# Shaping a minibinder against Pxo1-15

The target is Pxo1-15, a protein from Paenibacillus; the sequence used here may be just one of its domains. The binding site consists mostly of beta strands, with neighboring loops and a small helical patch.

Target sequence: MWKTMKEKAAASPSKNSGDNIISQRSGGSATVREVFSVPKGGGHVKLCLKNHSDHPVKVSLTHIDSNKLYIESLVIAPHDTVTWNSNDQGFSDGLRSGDYILHWRGGDYKVDGETWGVAGSKPETSK

The starting minibinder, 83 residues long: EIYEYIEIFKNDIYFKLYISDNYMSLLFEINNKPYLDIQAFKKGKFYELYINEKFVKIISKKEAIKIFKKAKKEVLKIIKKLQ

The predicted pose of the binder on its target:
């Protein structure tokens, strides 16, 4: 018997703001790949990445169309939250538009992560 | 856009399939151990195939879809046997 089944439930972000909202809960496996989109002109990105698990997790962020690696390996301690913003990382003109892979790696342990983020047209969005 | 999306999460089994024009991904794990991990990234008219995050070869769109659909069928058969 299936304990949890997720059909298209995590498909589309909300349309209730001028910025693109990223909201994901990631888990169930020691490796989880999540996809989100950065709209054209909306490359000022802030991500709040919470590790709900009792084990460290590594996160990477890749732009699909170019293979550009925006986060190579960000270690998040158990129960910790890390804030990543594109402007602080030297991407003052914003991230490239398109689809991104947010990749959680838990090693031998299940990932239990949560992402809250915004992709917007103004530098203040990434603060 | 997304052509196909499946996510199955059950105690010891994890299966996620994502097929779109620019990116295809299949991840199948049993007891937190990878059993199958394939990705394809669109580069112009062709796709770069990765297995276990290592580049393998360049393939056509038709070949990429064939690989992922065949892998999907095999994974679903295994999952059905485990139930």
């Amino acid at each position: 018997m299936w304990k949890t089944m997720k059909e298209k439930a995590a498909a589309s972000p909300s349309k209730n703001s001028g910025d693109n909202i990223i909201s994901q809960r990631s888990g169930g496996s020691a490796t989880v790949r999540e996809v989100f989109s950065v709209p054209k002109g909306g490359g000022h990105v802030k991500l709040c990445l919470k590790n709900h698990s009792d084990h460290p997790v590594k996160v990477s962020l890749t732009h699909i169309d170019s293979n550009k690696l925006y986060i190579e390996s960000l270690v998040i301690a158990p129960h910790d939250t890390v804030t990543w913003n594109s402007n602080d990382q030297g991407f003052s003109d914003g991230l490239r538009s398109g689809d991104y892979i947010l990749h959680w790696r838990g090693g031998d342990y299940k990932v239990d992560g949560e992402t809250w983020g915004v992709a917007g047209s103004k530098p203040e969005t990434s603060k | 856009e997304i052509y196909e999306y499946i996510e199955i999460f059950k105690n010891d089994i994890y299966f996620k399939l994502y097929i779109s024009d620019n990116y295809m991904s299949l991840l199948f794990e049993i007891n937190n151990k990878p059993y199958l991990d394939i990705q394809a990234f669109k580069k112009g008219k062709f796709y770069e195939l990765y297995i276990n995050e290592k580049f393998v070869k360049i393939i056509s769109k038709k070949e990429a879809i064939k690989i992922f659909k065949k892998a999907k069928k095999e994974v679903l058969k295994i999952i059905k046997k485990l139930q």

Every structure and binding outcome here comes from prediction, and none has been measured. Each mutant is made from the best design so far and compared with it. Mutations always refer to binder residues.

## Strand 4 and its neighbors

The binder's D37 forms a salt bridge with target R33, and its F41 lies against target I101. What does D37N/F41H do?

Prediction: affinity falls sharply. No reliable bound structure emerges. Losing a charge pair and making a hydrophobic contact more polar could each be costly.

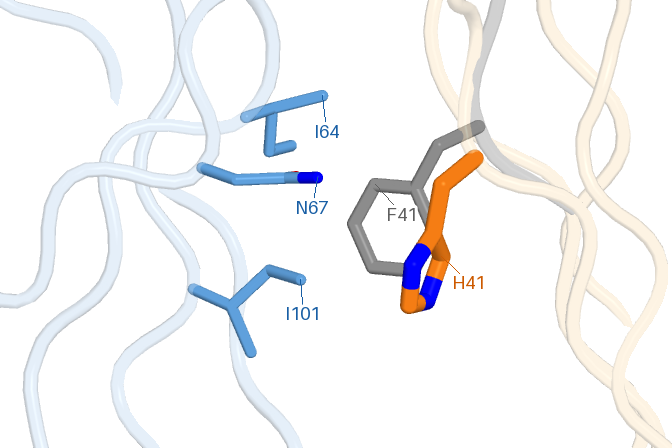
F41H overlaid on the earlier pose near target I64, N67 and I101, with the old side chain gray, the new one orange and target residues blue. Here and below, any dashes link polar atoms that lie close in one sampled model; only those that persist from model to model count as bonds in the text.

What about E7Q/Y23F/D37F? Binder E7 pairs with target K6, Y23 rests on target V35, I64 and I101, and D37 pairs with R33.

Prediction: the mutant underperforms badly in silico, and its placement is uncertain. Removing two acids that face positive charges may explain this, though the lost tyrosine hydroxyl could also matter.

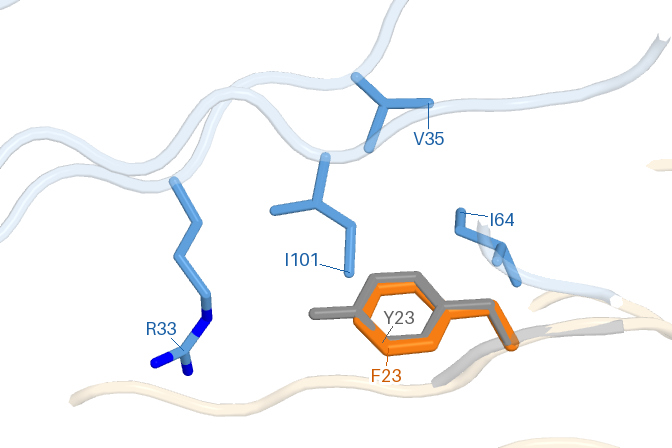
Y23F overlaid on the earlier pose, with target R33, V35, I64 and I101.

Binder Q39 lies against target R33. How does Q39A fare?

Prediction: binding is far weaker. The model finds no convincing complex, so the starting design goes forward. Alanine is probably too short to support the long arginine side chain as glutamine does.

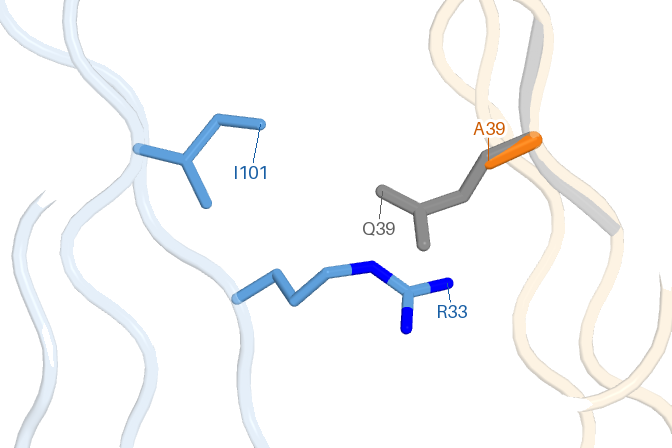
Q39A overlaid on the earlier pose, with target R33 and I101.

## Strands 1 to 3 and the nearby loops

Binder I6 has no consistent partner, while L27 touches target T31. What follows from I6L/L27H?

Prediction: affinity rises, making this the best design so far. L6 still has no stable contact. H27 keeps T31 and adds a hydrogen bond to target S29, while binder N32 trades its packing on target A30 for K110. Histidine plausibly suits these hydroxyl-bearing neighbors, although the two mutations are not separated.

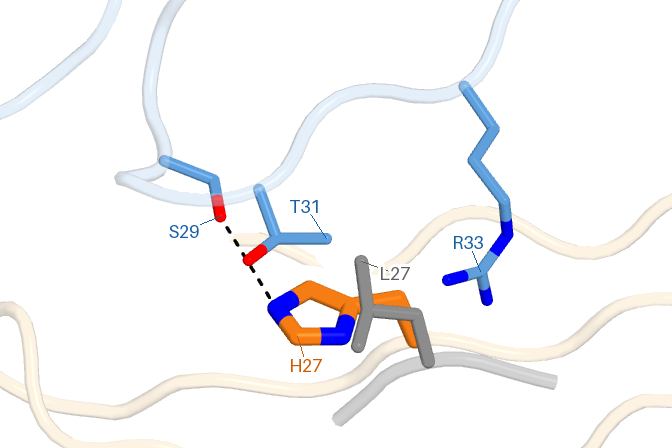
L27H with target S29, T31 and R33.

Binder E29 hydrogen-bonds to target S29 and the backbone of A30, and E53 forms a salt bridge with target R105. How does E29Y/E53P compare?

Prediction: affinity decreases steeply, with no trustworthy pose. Tyrosine cannot reproduce a carboxylate's hydrogen bonds, and proline removes a charge while constraining the loop. Either could be responsible.

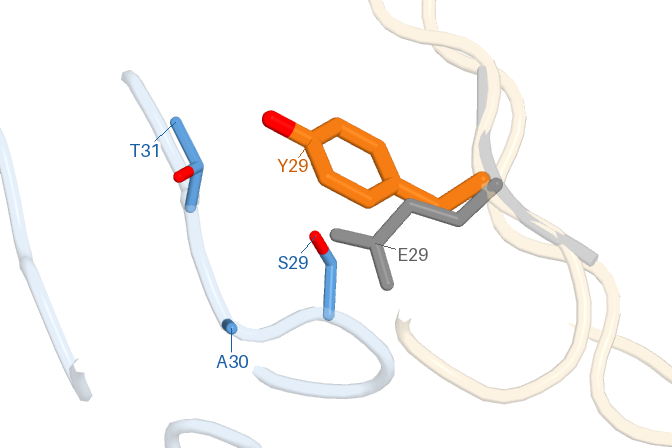
E29Y overlaid on the earlier pose, with target S29, A30 and T31.

Binder L6 makes no lasting contact with the target. Does L6Y change anything?

Prediction: affinity holds about level, and L6 stays. Tyrosine finds no regular partner either, suggesting that this side chain contributes little directly.

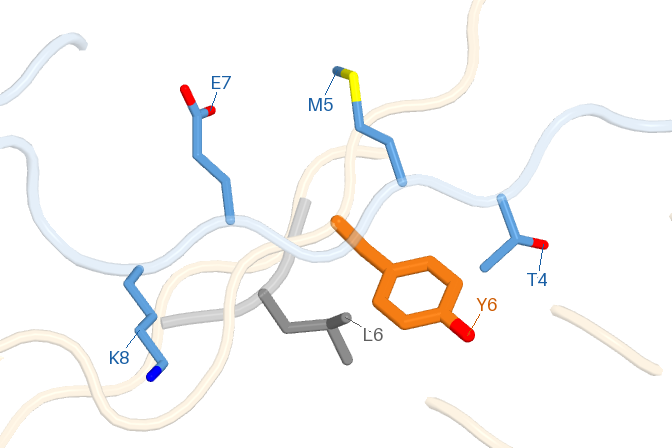
L6Y with target T4, M5, E7 and K8.

Binder Y14 covers target G28 and S29. What happens with Y14T?

Prediction: the mutant binds more weakly. Threonine still touches S29 and hydrogen-bonds to the G28 backbone, but the binder shifts, and both H27 and E29 lose their hydrogen bonds to target S29. A broad ring lying over glycine may help hold these neighbors in position.

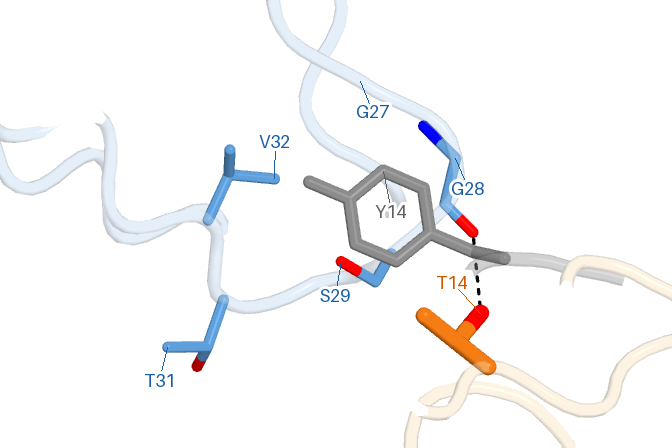
Y14T with target G27, G28, S29, T31 and V32.

Binder Y18 sits against target V35. What is the effect of Y18F, which removes only the hydroxyl?

Prediction: it underperforms in silico. Phenylalanine keeps the V35 contact, while elsewhere binder K43 loses its hydrogen bond to target N67. The local contacts do not explain the decline.

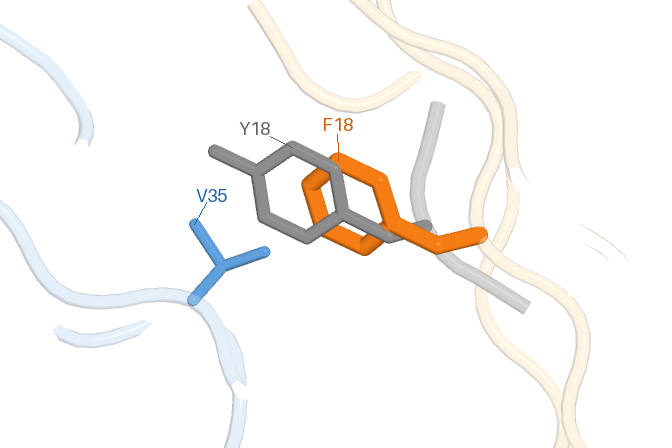
Y18F with target V35.

Binder F9 rests on target G28, K10 grazes W2 and K3, and E53 pairs with R105. Where does F9D/K10E/E53D leave the design?

Prediction: affinity falls. D9 only brushes target G27 and G28, E10 only brushes K3, and D53 has no dependable contact. Aspartate keeps glutamate's charge but may be too short to reach R105, one possible cause among the three mutations.

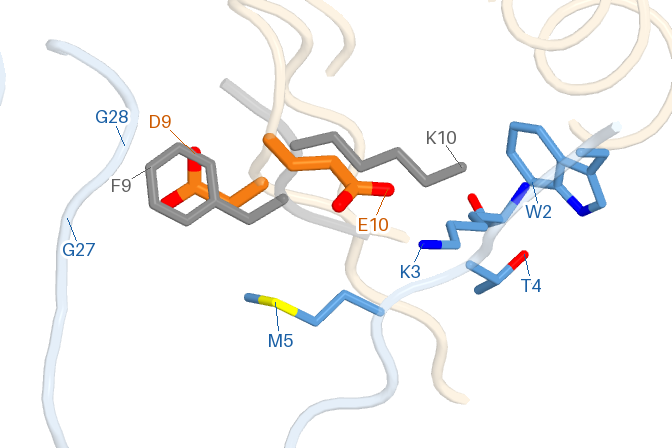
K10E and F9D with target W2, K3, T4, M5, G27 and G28.

And K10F/N11S/N22L? Binder K10 and N11 make only glancing contacts, with target W2 and K3 and with K110 respectively. N22 touches target I64 and hydrogen-bonds to D65 and D99.

Prediction: affinity drops markedly. F10 settles against target K3, S11 remains peripheral, and binder F9 gains a backbone hydrogen bond with target T4. L22, however, hardly reaches I64 and D65. Its side chain cannot donate hydrogen bonds to the two aspartates, which likely outweighs those gains.

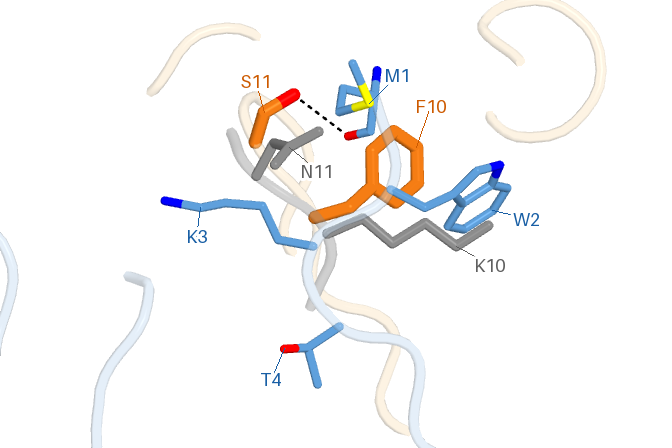
K10F and N11S with target M1, W2, K3 and T4.

Binder L6 lacks a steady partner, F9 lies on target G28, and N11 skims K110. What comes of L6I/F9D/N11D?

Prediction: affinity is essentially unchanged, and the mutant is not kept. I6 grazes target T4, D9 grazes G27 and G28, and D11 has no persistent contact. The F9 ring thus seems dispensable here, which points toward K10E or E53D as the earlier problem.

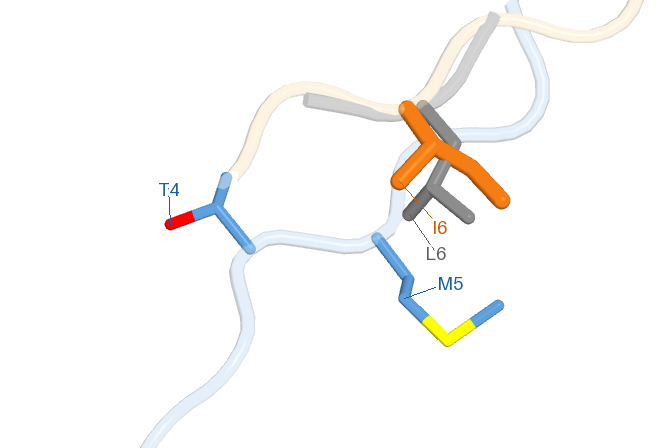
L6I with target T4 and M5, the old binder overlaid on the new pose.

Binder N32, in a loop, leans on target K110. How does N32I perform?

Prediction: it outperforms in silico and becomes the best design so far. Isoleucine touches both target D108 and K110, and binder E29 gains packing against target A30. Charged residues also have carbon stems, and a branched hydrophobic side chain probably fits well against these.

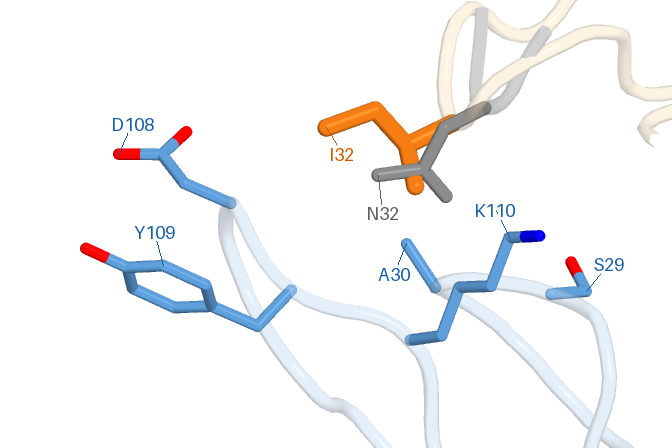
N32I with target S29, A30, D108, Y109 and K110.

## Contacts around target R33 and S29

Binder I8 has no regular partner, I32 touches target D108 and K110, and Q39 lies along R33. What does I8L/I32D/Q39E bring?

Prediction: affinity decreases. L8 reaches target W2, and D32 and E39 form salt bridges with K110 and R33 respectively. Yet the pose shifts: binder D12 loses its own bridge to K110, and Y23 and S25 lose hydrogen bonds to R33. The new acids may be competing for partners that are already engaged.

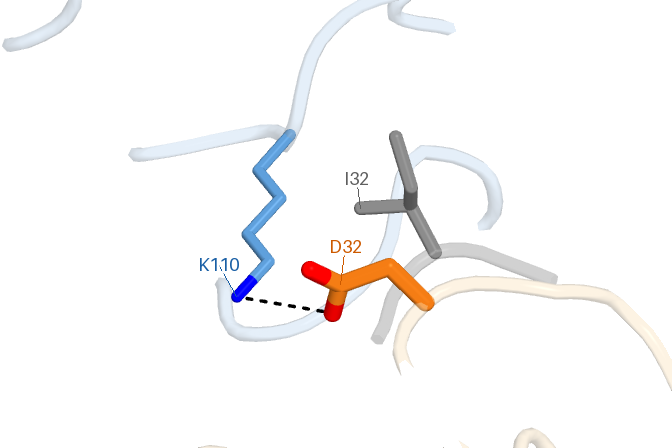
I32D with target K110, the old binder overlaid on the new pose.

Binder Y14 covers target G28 and S29, while I38 scarcely meets R33. What is the result of Y14L/I38Q?

Prediction: the mutant binds much more weakly, and the model cannot place it with confidence. As with Y14T, losing the ring may hurt, but a polar residue at 38 could also disturb the binder's own fold.

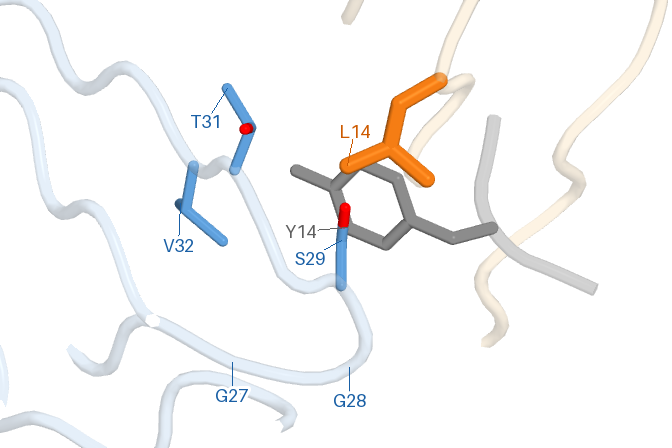
Y14L overlaid on the earlier pose, with target G27, G28, S29, T31 and V32.

Binder E29 touches and hydrogen-bonds to target S29 and A30, and D37 pairs with R33. How does E29A/D37N turn out?

Prediction: affinity falls a long way. A29 makes only faint contact with target S29, and N37 keeps a hydrogen bond to R33 without the charge pairing. Binder Y14 gains contact with target V32, and H27 bonds to the T31 backbone, but these apparently cannot replace the acids.

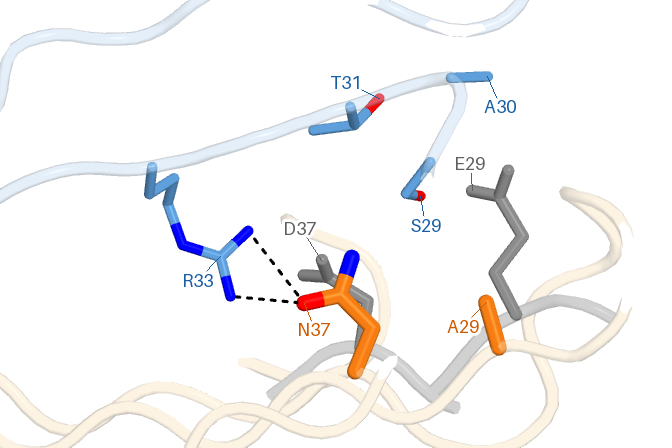
E29A and D37N with target S29, A30, T31 and R33.

## Strand 1 and the target's N-terminus

In the best design so far, binder E7 and I8 have no consistent contacts, and F9 rests on target G28. What does E7L/I8L/F9L do?

Prediction: affinity increases, and all three mutations are kept. L7 lies against target M5, L8 forms a backbone-to-backbone hydrogen bond with T4, and L9 contacts K3. Together the leucines may help the two strands pair, though no single one can be credited.

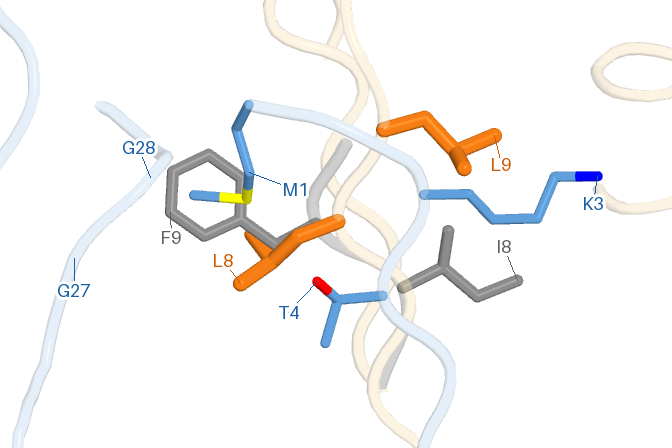
F9L and I8L with target M1, K3, T4, G27 and G28, the old binder overlaid on the new pose.

## What the target asks of a binder

This last mutant is the best overall, carrying I6L/E7L/I8L/F9L/L27H/N32I. It is predicted to bind far more tightly than the starting design, with a confidently modelled interface.

Final sequence: EIYEYLLLLKNDIYFKLYISDNYMSLHFEINIKPYLDIQAFKKGKFYELYINEKFVKIISKKEAIKIFKKAKKEVLKIIKKLQ

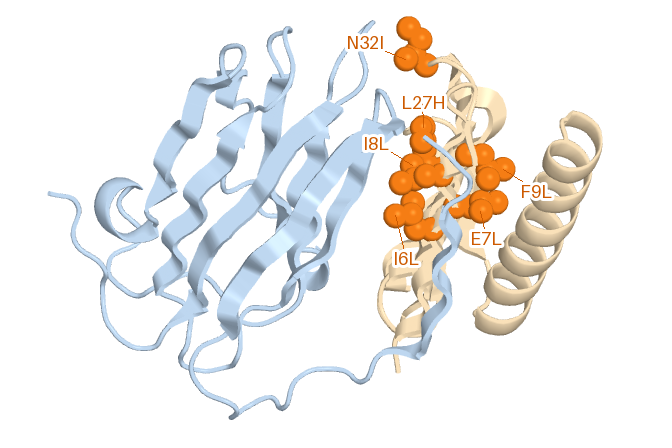
The final complex, with the target pale blue, the binder pale orange and side chains that differ from the start as orange spheres.

The predictions favor a binder whose first strand runs along the target's N-terminal strand. Binder I2, E4, L6 and L8 make backbone hydrogen bonds with target A10, K8, K6 and T4 respectively, with leucines at 7 and 9 against target M5 and K3. The side chain at 6 appears tolerant of change.

Around target G28 to T31, they favor tyrosine at binder position 14, histidine at 27 and glutamate at 29, with hydrophobic isoleucine at 32 against target A30, D108 and K110. Target R33 is held by binder D37, Q39, Y23 and S25. Binder Y18, Y23 and F41 cover the hydrophobic patch of target V35, I64 and I101, while N22 bonds to target D65 and D99, and E53 reaches R105. Support is most direct for Y14, Y18, I32 and Q39, where single mutations were compared.

The predictions argue against shrinking binder Y14 or Q39 and against removing the Y18 hydroxyl. Less certainly, since these changes came in combinations, they disfavor replacing the polar groups at 22, 29, 37 and 53, or adding acids where target R33 and K110 already have partners.